Client: The target is an acetyltransferase domain containing protein, with this sequence: MGIVVRRITCREAWENPAWPKIVKEYGEDVRYPDLEPDPDYQEYLWLEIKGTLHSVGAFDDDRLVGFVNYVTTTIPHFKAKRLASSESLWVDLDYRKGGVGRALIEAAERFAKEDGCYGFYWGVKKGTRAEKLFEKVATPMNVLFWKKL

The starting minibinder is: MSEEELEKEAERLVEDILAAVFPHISELTEEEIESLAKNVAGMIKANPELYEFSKKYLEEILEKGDWESKKRERFVKAVLKYL

Modelled complex:
């Protein structure tokens, strides 16, 4: 009926009929000079099995039209604070004006809070709609720079 | 889905899980192995169509395995315990 947003497994995402389209579109979104996306599916599953990686999907009926992966961790600099950090965020081009992205973000934050996370680091690509969204709802903390070694 | 297709899918699920876990198992404590096994059992139970074939395949793996790693064997035993 409408868009459903819920926790998913990595296998649920990879086995969705939309997955070939997702790989193509998301691969172009996250490409850096000298760094081609080449997902290690076994490591994604390992992190999921460990409880470190968590996935949220947005569905139009049975079709996956957006997802978020985030990892949870503690870092010694912030003693006793469990933190979530985005690993990926993707919304199908045909769905980017309908609030799916915000629904995914809000769901991931709710799930991370339920999992005991104190905060959520969101990494987004510069110059995207997601950057403008997060400037309104979160504190800009860091800039990431890429340098091939 | 035919029973043959379900059995192949269950074997693929189990193989994917073992391939994900086994490379890391030597660094885990017995307590961590037990915790992972509970998680894996939950993942298998979440696929009820595959449950019986997955359990059968794990039993076959345990029976026929030439276990160089006691931790790998312990993990498979623990998964079966929680199924």
């Amino acid at each position: 009926m409408g868009i459903v947003v819920r926790r998913i497994t990595c296998r649920e995402a990879w086995e969705n009929p939309a997955w070939p389209k997702i790989v193509k579109e998301y691969g172009e979104d996250v490409r850096y000079p000298d760094l081609e996306p080449d997902p290690d599916y076994q490591e994604y599953l390992w992190l999921e099995i460990k409880g470190t990686l968590h996935s949220v999907g947005a569905f139009d009926d049975d079709r996956l039209v957006g997802f978020v992966n985030y990892v949870t961790t503690t870092i010694p600099h912030f003693k006793a604070k469990r933190l979530a950090s985005s690993e990926s965020l993707w919304v199908d081009l045909d769905y980017r004006k309908g609030g799916v992205g915000r629904a995914l973000i809000e769901a991931a934050e709710r799930f991370a809070k339920e999992d005991g996370c104190y905060g959520f680091y969101w990494g987004v690509k510069k110059g995207t709609r997601a950057e403008k969204l997060f400037e309104k709802v979160a504190t800009p903390m860091n800039v990431l720079f890429w340098k091939k070694l | 889905m035919s029973e043959e297709e379900l059995e192949k899918e269950a074997e693929r699920l189990v193989e994917d899980i073992l391939a994900a876990v086994f490379p890391h198992i030597s660094e885990l404590t017995e307590e961590e192995i037990e915790s992972l096994a509970k998680n894996v059992a939950g993942m298998i139970k979440a696929n009820p169509e595959l449950y019986e074939f997955s359990k059968k395949y794990l039993e076959e793996i345990l029976e026929k395995g030439d276990w160089e790693s006691k931790k790998r064997e312990r993990f498979v035993k623990a998964v079966l315990k929680y199924l």

Consultant: Every structure and every effect on binding discussed here is computed, not measured.

Client: What does M43→H, in the binder's second helix, do?

Consultant: It brings a predicted loss. M43 rests against the target's I49, whereas histidine lies against the target's E48, and the binder's V40 also loses touch with I49. A polar ring is probably a poorer partner for that isoleucine than a flexible, nonpolar chain. M43 stays.

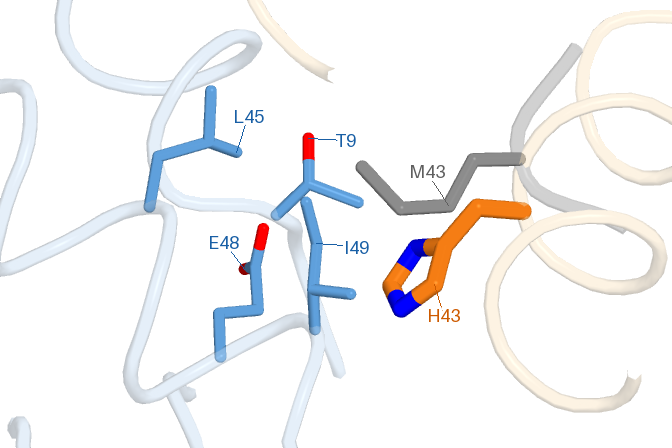
Close-up of M43→H with target residues T9, L45, E48 and I49, showing the old side chain in gray, the new one in orange and the target's residues in blue. Here and below, any dashes link polar atoms that lie close in one sampled model; a bond that most other predictions lack is treated as absent in the text.

Client: How about E9→K, in the first helix?

Consultant: Predicted binding is essentially unchanged. E9 forms a salt bridge with the target's R11 but sits near the like charge of the target's E15. Lysine pairs with E15 instead. Trading one bridge for another seems to come out even, and E9 is kept.

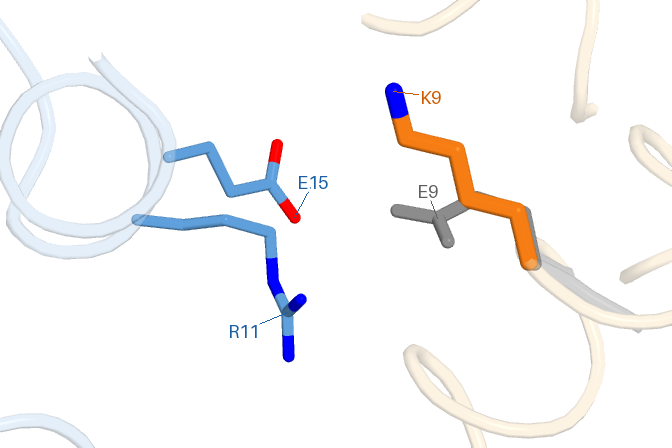
Close-up of E9→K with target residues R11 and E15.

Client: And H24→N, farther along that helix?

Consultant: That mutant shows a predicted loss. H24 lies against the target's W46 and makes hydrogen bonds to both W46 and the target's E43. Asparagine still touches the tryptophan but forms neither bond, so being polar is apparently not enough without histidine's reach and shape.

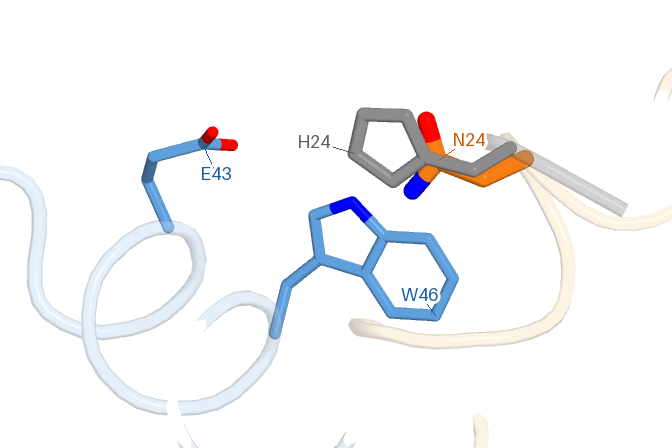
Close-up of H24→N with target residues E43 and W46.

Client: What if the substitution is H24→V?

Consultant: The predicted loss is large. The mutant cannot be placed on the target with confidence, so there are no new contacts to read. Valine's side chain has neither a ring nor any way to make hydrogen bonds, which suggests it replaces even less of histidine's role than asparagine does. H24 remains.

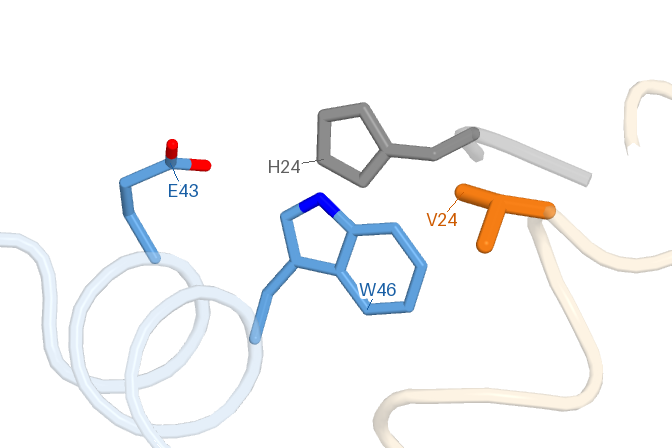
Close-up of H24→V with target residues E43 and W46.

Client: How does D16→W, also in the first helix, fare?

Consultant: A loss is predicted. D16's salt bridge with the target's R11 gives way to tryptophan lying across the target's R11, W14 and L45. Elsewhere, the binder's H24 loses its hydrogen bond to the target's W46, and the binder's V40 comes off the target's I49. The bulky ring may win local contact at the expense of the wider fit, and it is not kept.

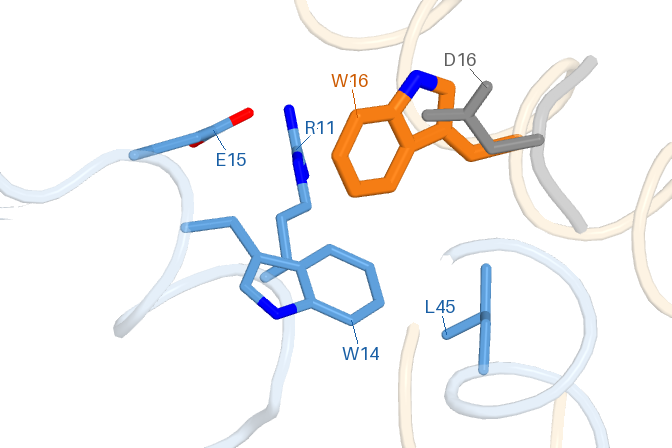
Close-up of D16→W with target residues R11, W14, E15 and L45.

Client: What happens with V21→R, on the same helix?

Consultant: It causes a large predicted loss. V21 nestles against the target's W46 and I49, while the arginine mutant has no reliable bound arrangement. A long, charged side chain is probably hard to accommodate against those hydrophobic residues, so valine stays.

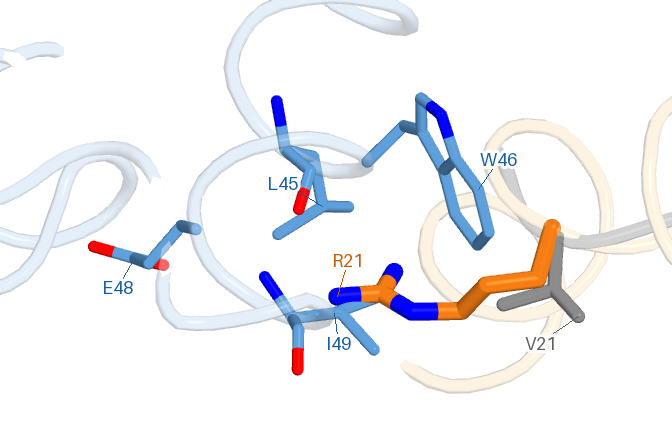
Close-up of V21→R, laid onto the earlier design's pose, with target residues L45, W46, E48 and I49.

Client: What about E9→R, I17→T, V21→A and L28→F together?

Consultant: The combination gives a large predicted loss and is set aside. Beforehand, E9 pairs with the target's R11, I17 meets the target's I49, V21 meets I49 and the target's W46, and L28, in a loop, only grazes W46. Afterward, the modelled complex is too uncertain to interpret. Shrinking both I17 and V21 plausibly strips away hydrophobic contact, but no single substitution can be blamed.

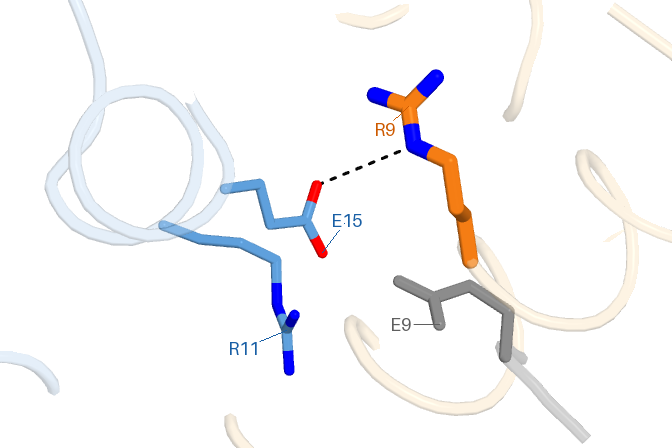
Close-up of E9→R with target residues R11 and E15.

Client: What does N47→D, in a binder loop, do?

Consultant: It yields a predicted gain, and this mutant becomes the best design so far. Neither asparagine nor aspartate holds a steady contact with the target in this comparison. The substitution adds negative charge with little change in size, but the contacts do not explain the gain.

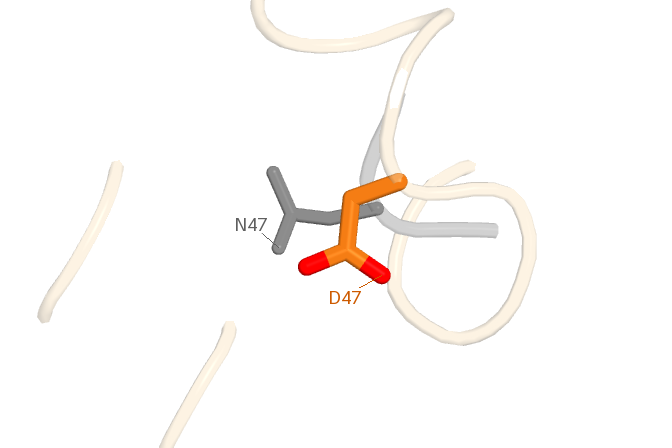
Close-up of N47→D, with no target residue near enough to draw.

Client: With D47 in place, how do E3→D, L13→M, L36→V and M43→L fare as a set?

Consultant: They bring a predicted gain, and all four carry forward into the best design so far. Position 3, in the first helix, has no lasting target contact either way. M13, on that helix, leans on the target's R11 as leucine does. In the second helix, V36 keeps leucine's contacts with the target's W46 and I49 but not with its K50, and L43 takes over methionine's contact with I49.

The binder's L28 also now settles against W46. The hydrophobic side chains may fit together better, though the credit belongs to the set as a whole.

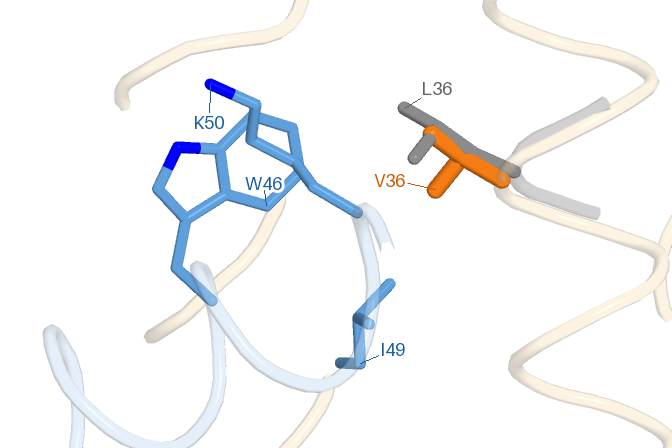
Close-up of L36→V with target residues W46, I49 and K50.

Client: And Y82→N, in the fourth helix?

Consultant: The prediction hardly moves. Neither residue engages the target steadily, which probably explains why losing an aromatic ring matters so little to binding. The best design so far keeps Y82.

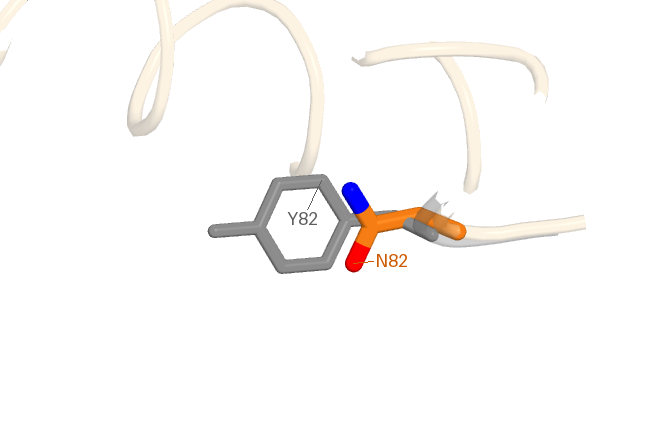
Close-up of Y82→N, with no target residue near enough to draw.

Client: What comes of A19→N, in the first helix?

Consultant: There is no clear predicted gain or loss. A19 sits against the target's Q42, which asparagine only brushes, while the binder's R12 picks up a salt bridge with the target's E15. These shifts may offset each other or may both be minor. A19 is retained.

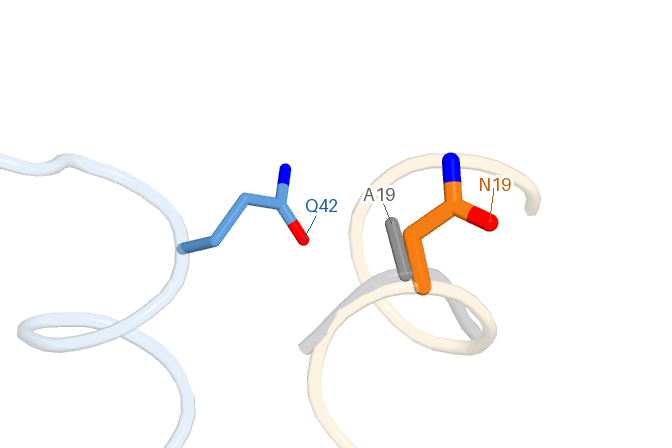
Close-up of A19→N with target residue Q42.

Client: How about D16→T?

Consultant: The result is a predicted loss. In the best design so far, D16 rests on the target's Y41. Threonine gives that up and scarcely reaches the target's L45, and a new backbone hydrogen bond between the binder's A19 and the target's Q42 does not make up for it. Both tryptophan and threonine do worse here, so aspartate's charge, its shape or both seem to matter, and it stays.

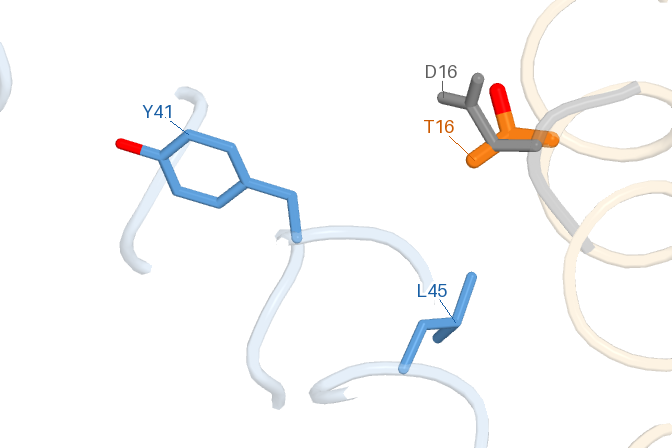
Close-up of D16→T with target residues Y41 and L45.

Client: What does V36→W do?

Consultant: This substitution leads to a predicted loss. Tryptophan keeps valine's contacts with the target's W46 and I49 and also reaches the target's K50, while the binder's A20 gains a backbone hydrogen bond to the target's Q42. However, the binder's L43 parts from I49. The large ring may shift the second helix out of its preferred position, so V36 is kept.

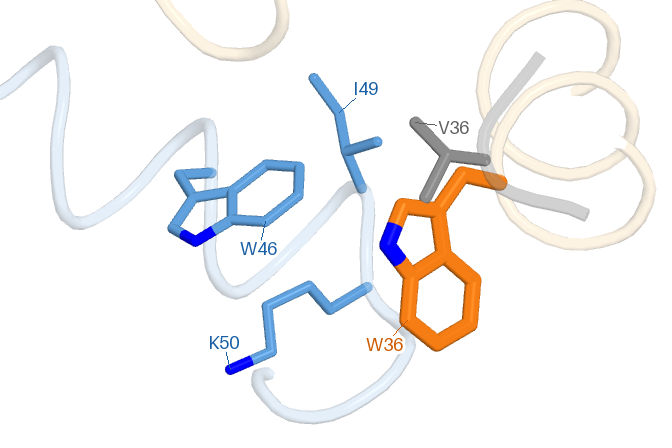
Close-up of V36→W with target residues W46, I49 and K50.

Client: And I17→D, in the first helix?

Consultant: The model predicts a loss. I17 only lightly touches the target's L45 and I49 at this stage. Aspartate instead forms a salt bridge with the target's R11, as does the binder's D16, which leaves the target's Y41. The binder's A19 also gains a backbone hydrogen bond to the target's Q42.

Meanwhile, the binder's E9 and D47 lose their bridges to R11, a contact D47 does show in the best design so far. The new acid seems merely to reshuffle R11's partners while putting charge beside a hydrophobic patch. I17 remains.

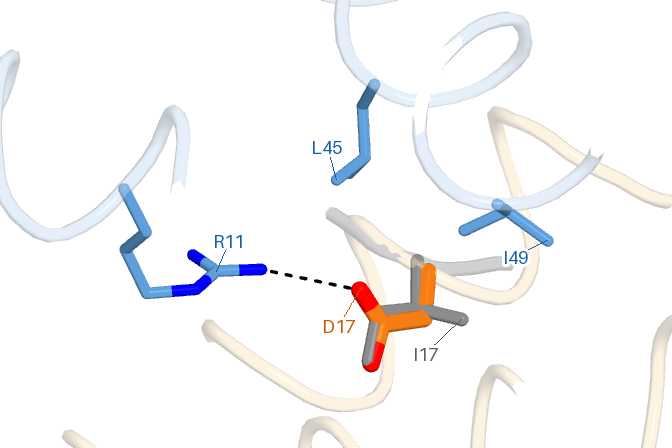
Close-up of I17→D with target residues R11, L45 and I49.

Client: How does V40→A, in the second helix, fare?

Consultant: It produces a predicted gain and becomes the best design so far. V40 presses on the target's I49, which alanine hardly reaches, but the binder's I17 and N39 now both close in on that residue. The smaller side chain may let its neighbors seat better around I49, apparently outweighing the disappearance of the salt bridge between the binder's E9 and the target's R11.

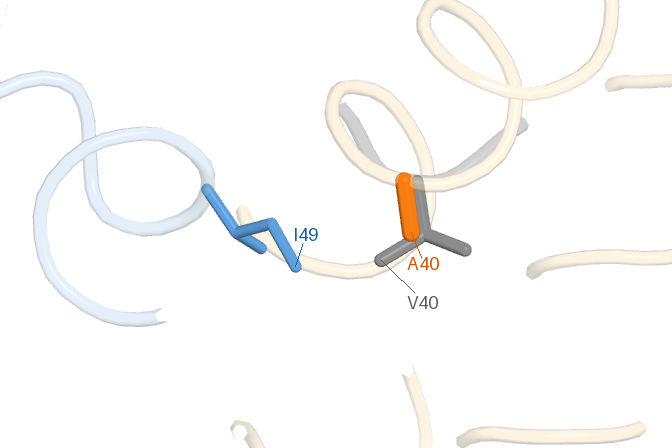
Close-up of V40→A with target residue I49.

Client: With A40 included, what about I61→V, in the third helix?

Consultant: Predicted binding stays about level. Neither side chain makes steady contact with the target, so trimming a methyl group here seems to matter little. I61 is kept.

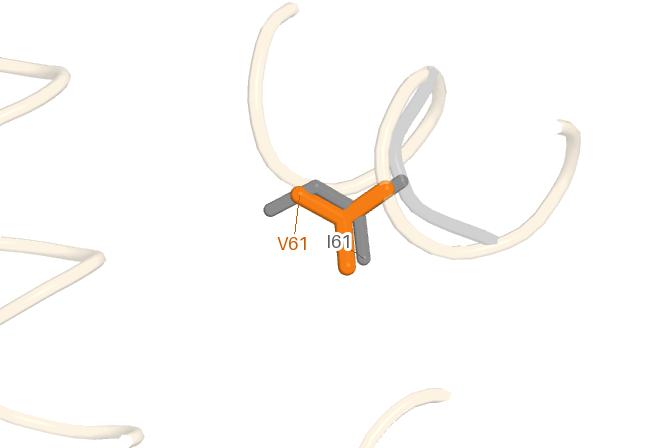
Close-up of I61→V, with no target residue near enough to draw.

Client: What is the effect of K8→R, in the first helix?

Consultant: It is neutral in the predictions. The positive charge is preserved, and neither residue finds a lasting partner on the target. K8 stays.

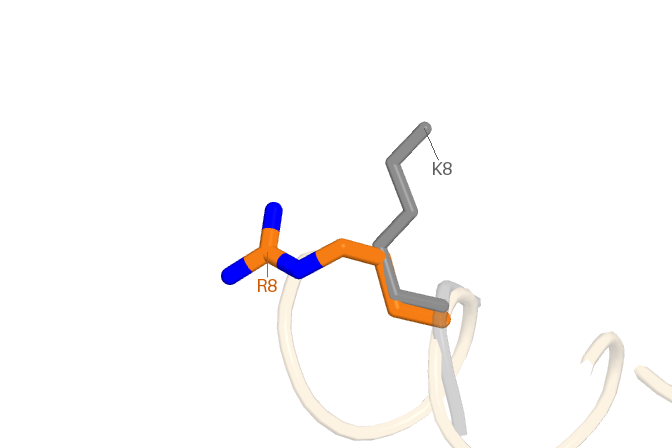
Close-up of K8→R, with no target residue near enough to draw.

Client: And K56→A, in the third helix?

Consultant: No appreciable change is predicted. This removes a positive charge, but at a position where neither residue holds on to the target. The best design so far retains K56.

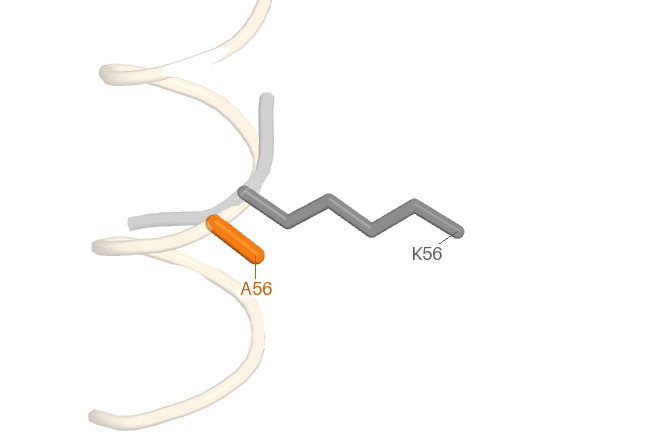
Close-up of K56→A, with no target residue near enough to draw.

Client: Which design comes out best overall?

Consultant: The one carrying E3→D, L13→M, L36→V, V40→A, M43→L and N47→D. It shows a large predicted gain over the start, and its interface is modelled with confidence.

Its sequence is: MSDEELEKEAERMVEDILAAVFPHISELTEEEIESVAKNAAGLIKADPELYEFSKKYLEEILEKGDWESKKRERFVKAVLKYL

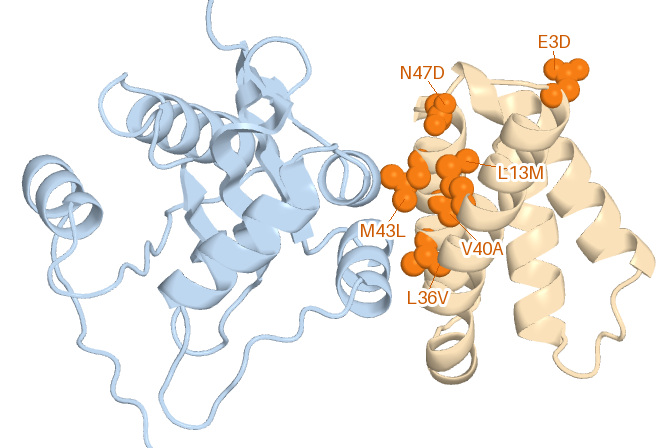
The whole final complex, with the target in pale blue, the binder in pale orange and the side chains that differ from the start as orange spheres.

Client: What does this target want from a binder?

Consultant: The predictions favor a close hydrophobic fit around the target helix bearing L45, W46 and I49. The binder's A20, V21, L28 and V36 gather around W46, with A20 also meeting L45, while its I17, V21, N39 and L43 surround I49. Small to medium nonpolar side chains suit most of these positions, and alanine does better than valine at binder position 40.

The favored polar contacts are specific. The binder's H24 both rests on W46 and makes a hydrogen bond to it, and N39 bonds to the backbone of I49. Nearby, the binder's D16 lies against the target's Y41, while its M13 leans on the target's R11 and its D47 forms a salt bridge with that arginine. Binder position 9 tolerates glutamate or lysine, and the substitutions tried at 8, 19, 56, 61 and 82 make little difference.

The predictions argue against charge at binder positions 17 and 21, histidine at 43, tryptophan at 16 or 36, threonine at 16, and giving up H24. They favor preserving the fit around the target's W46 and I49 over adding bulk or a salt bridge that disturbs existing contacts.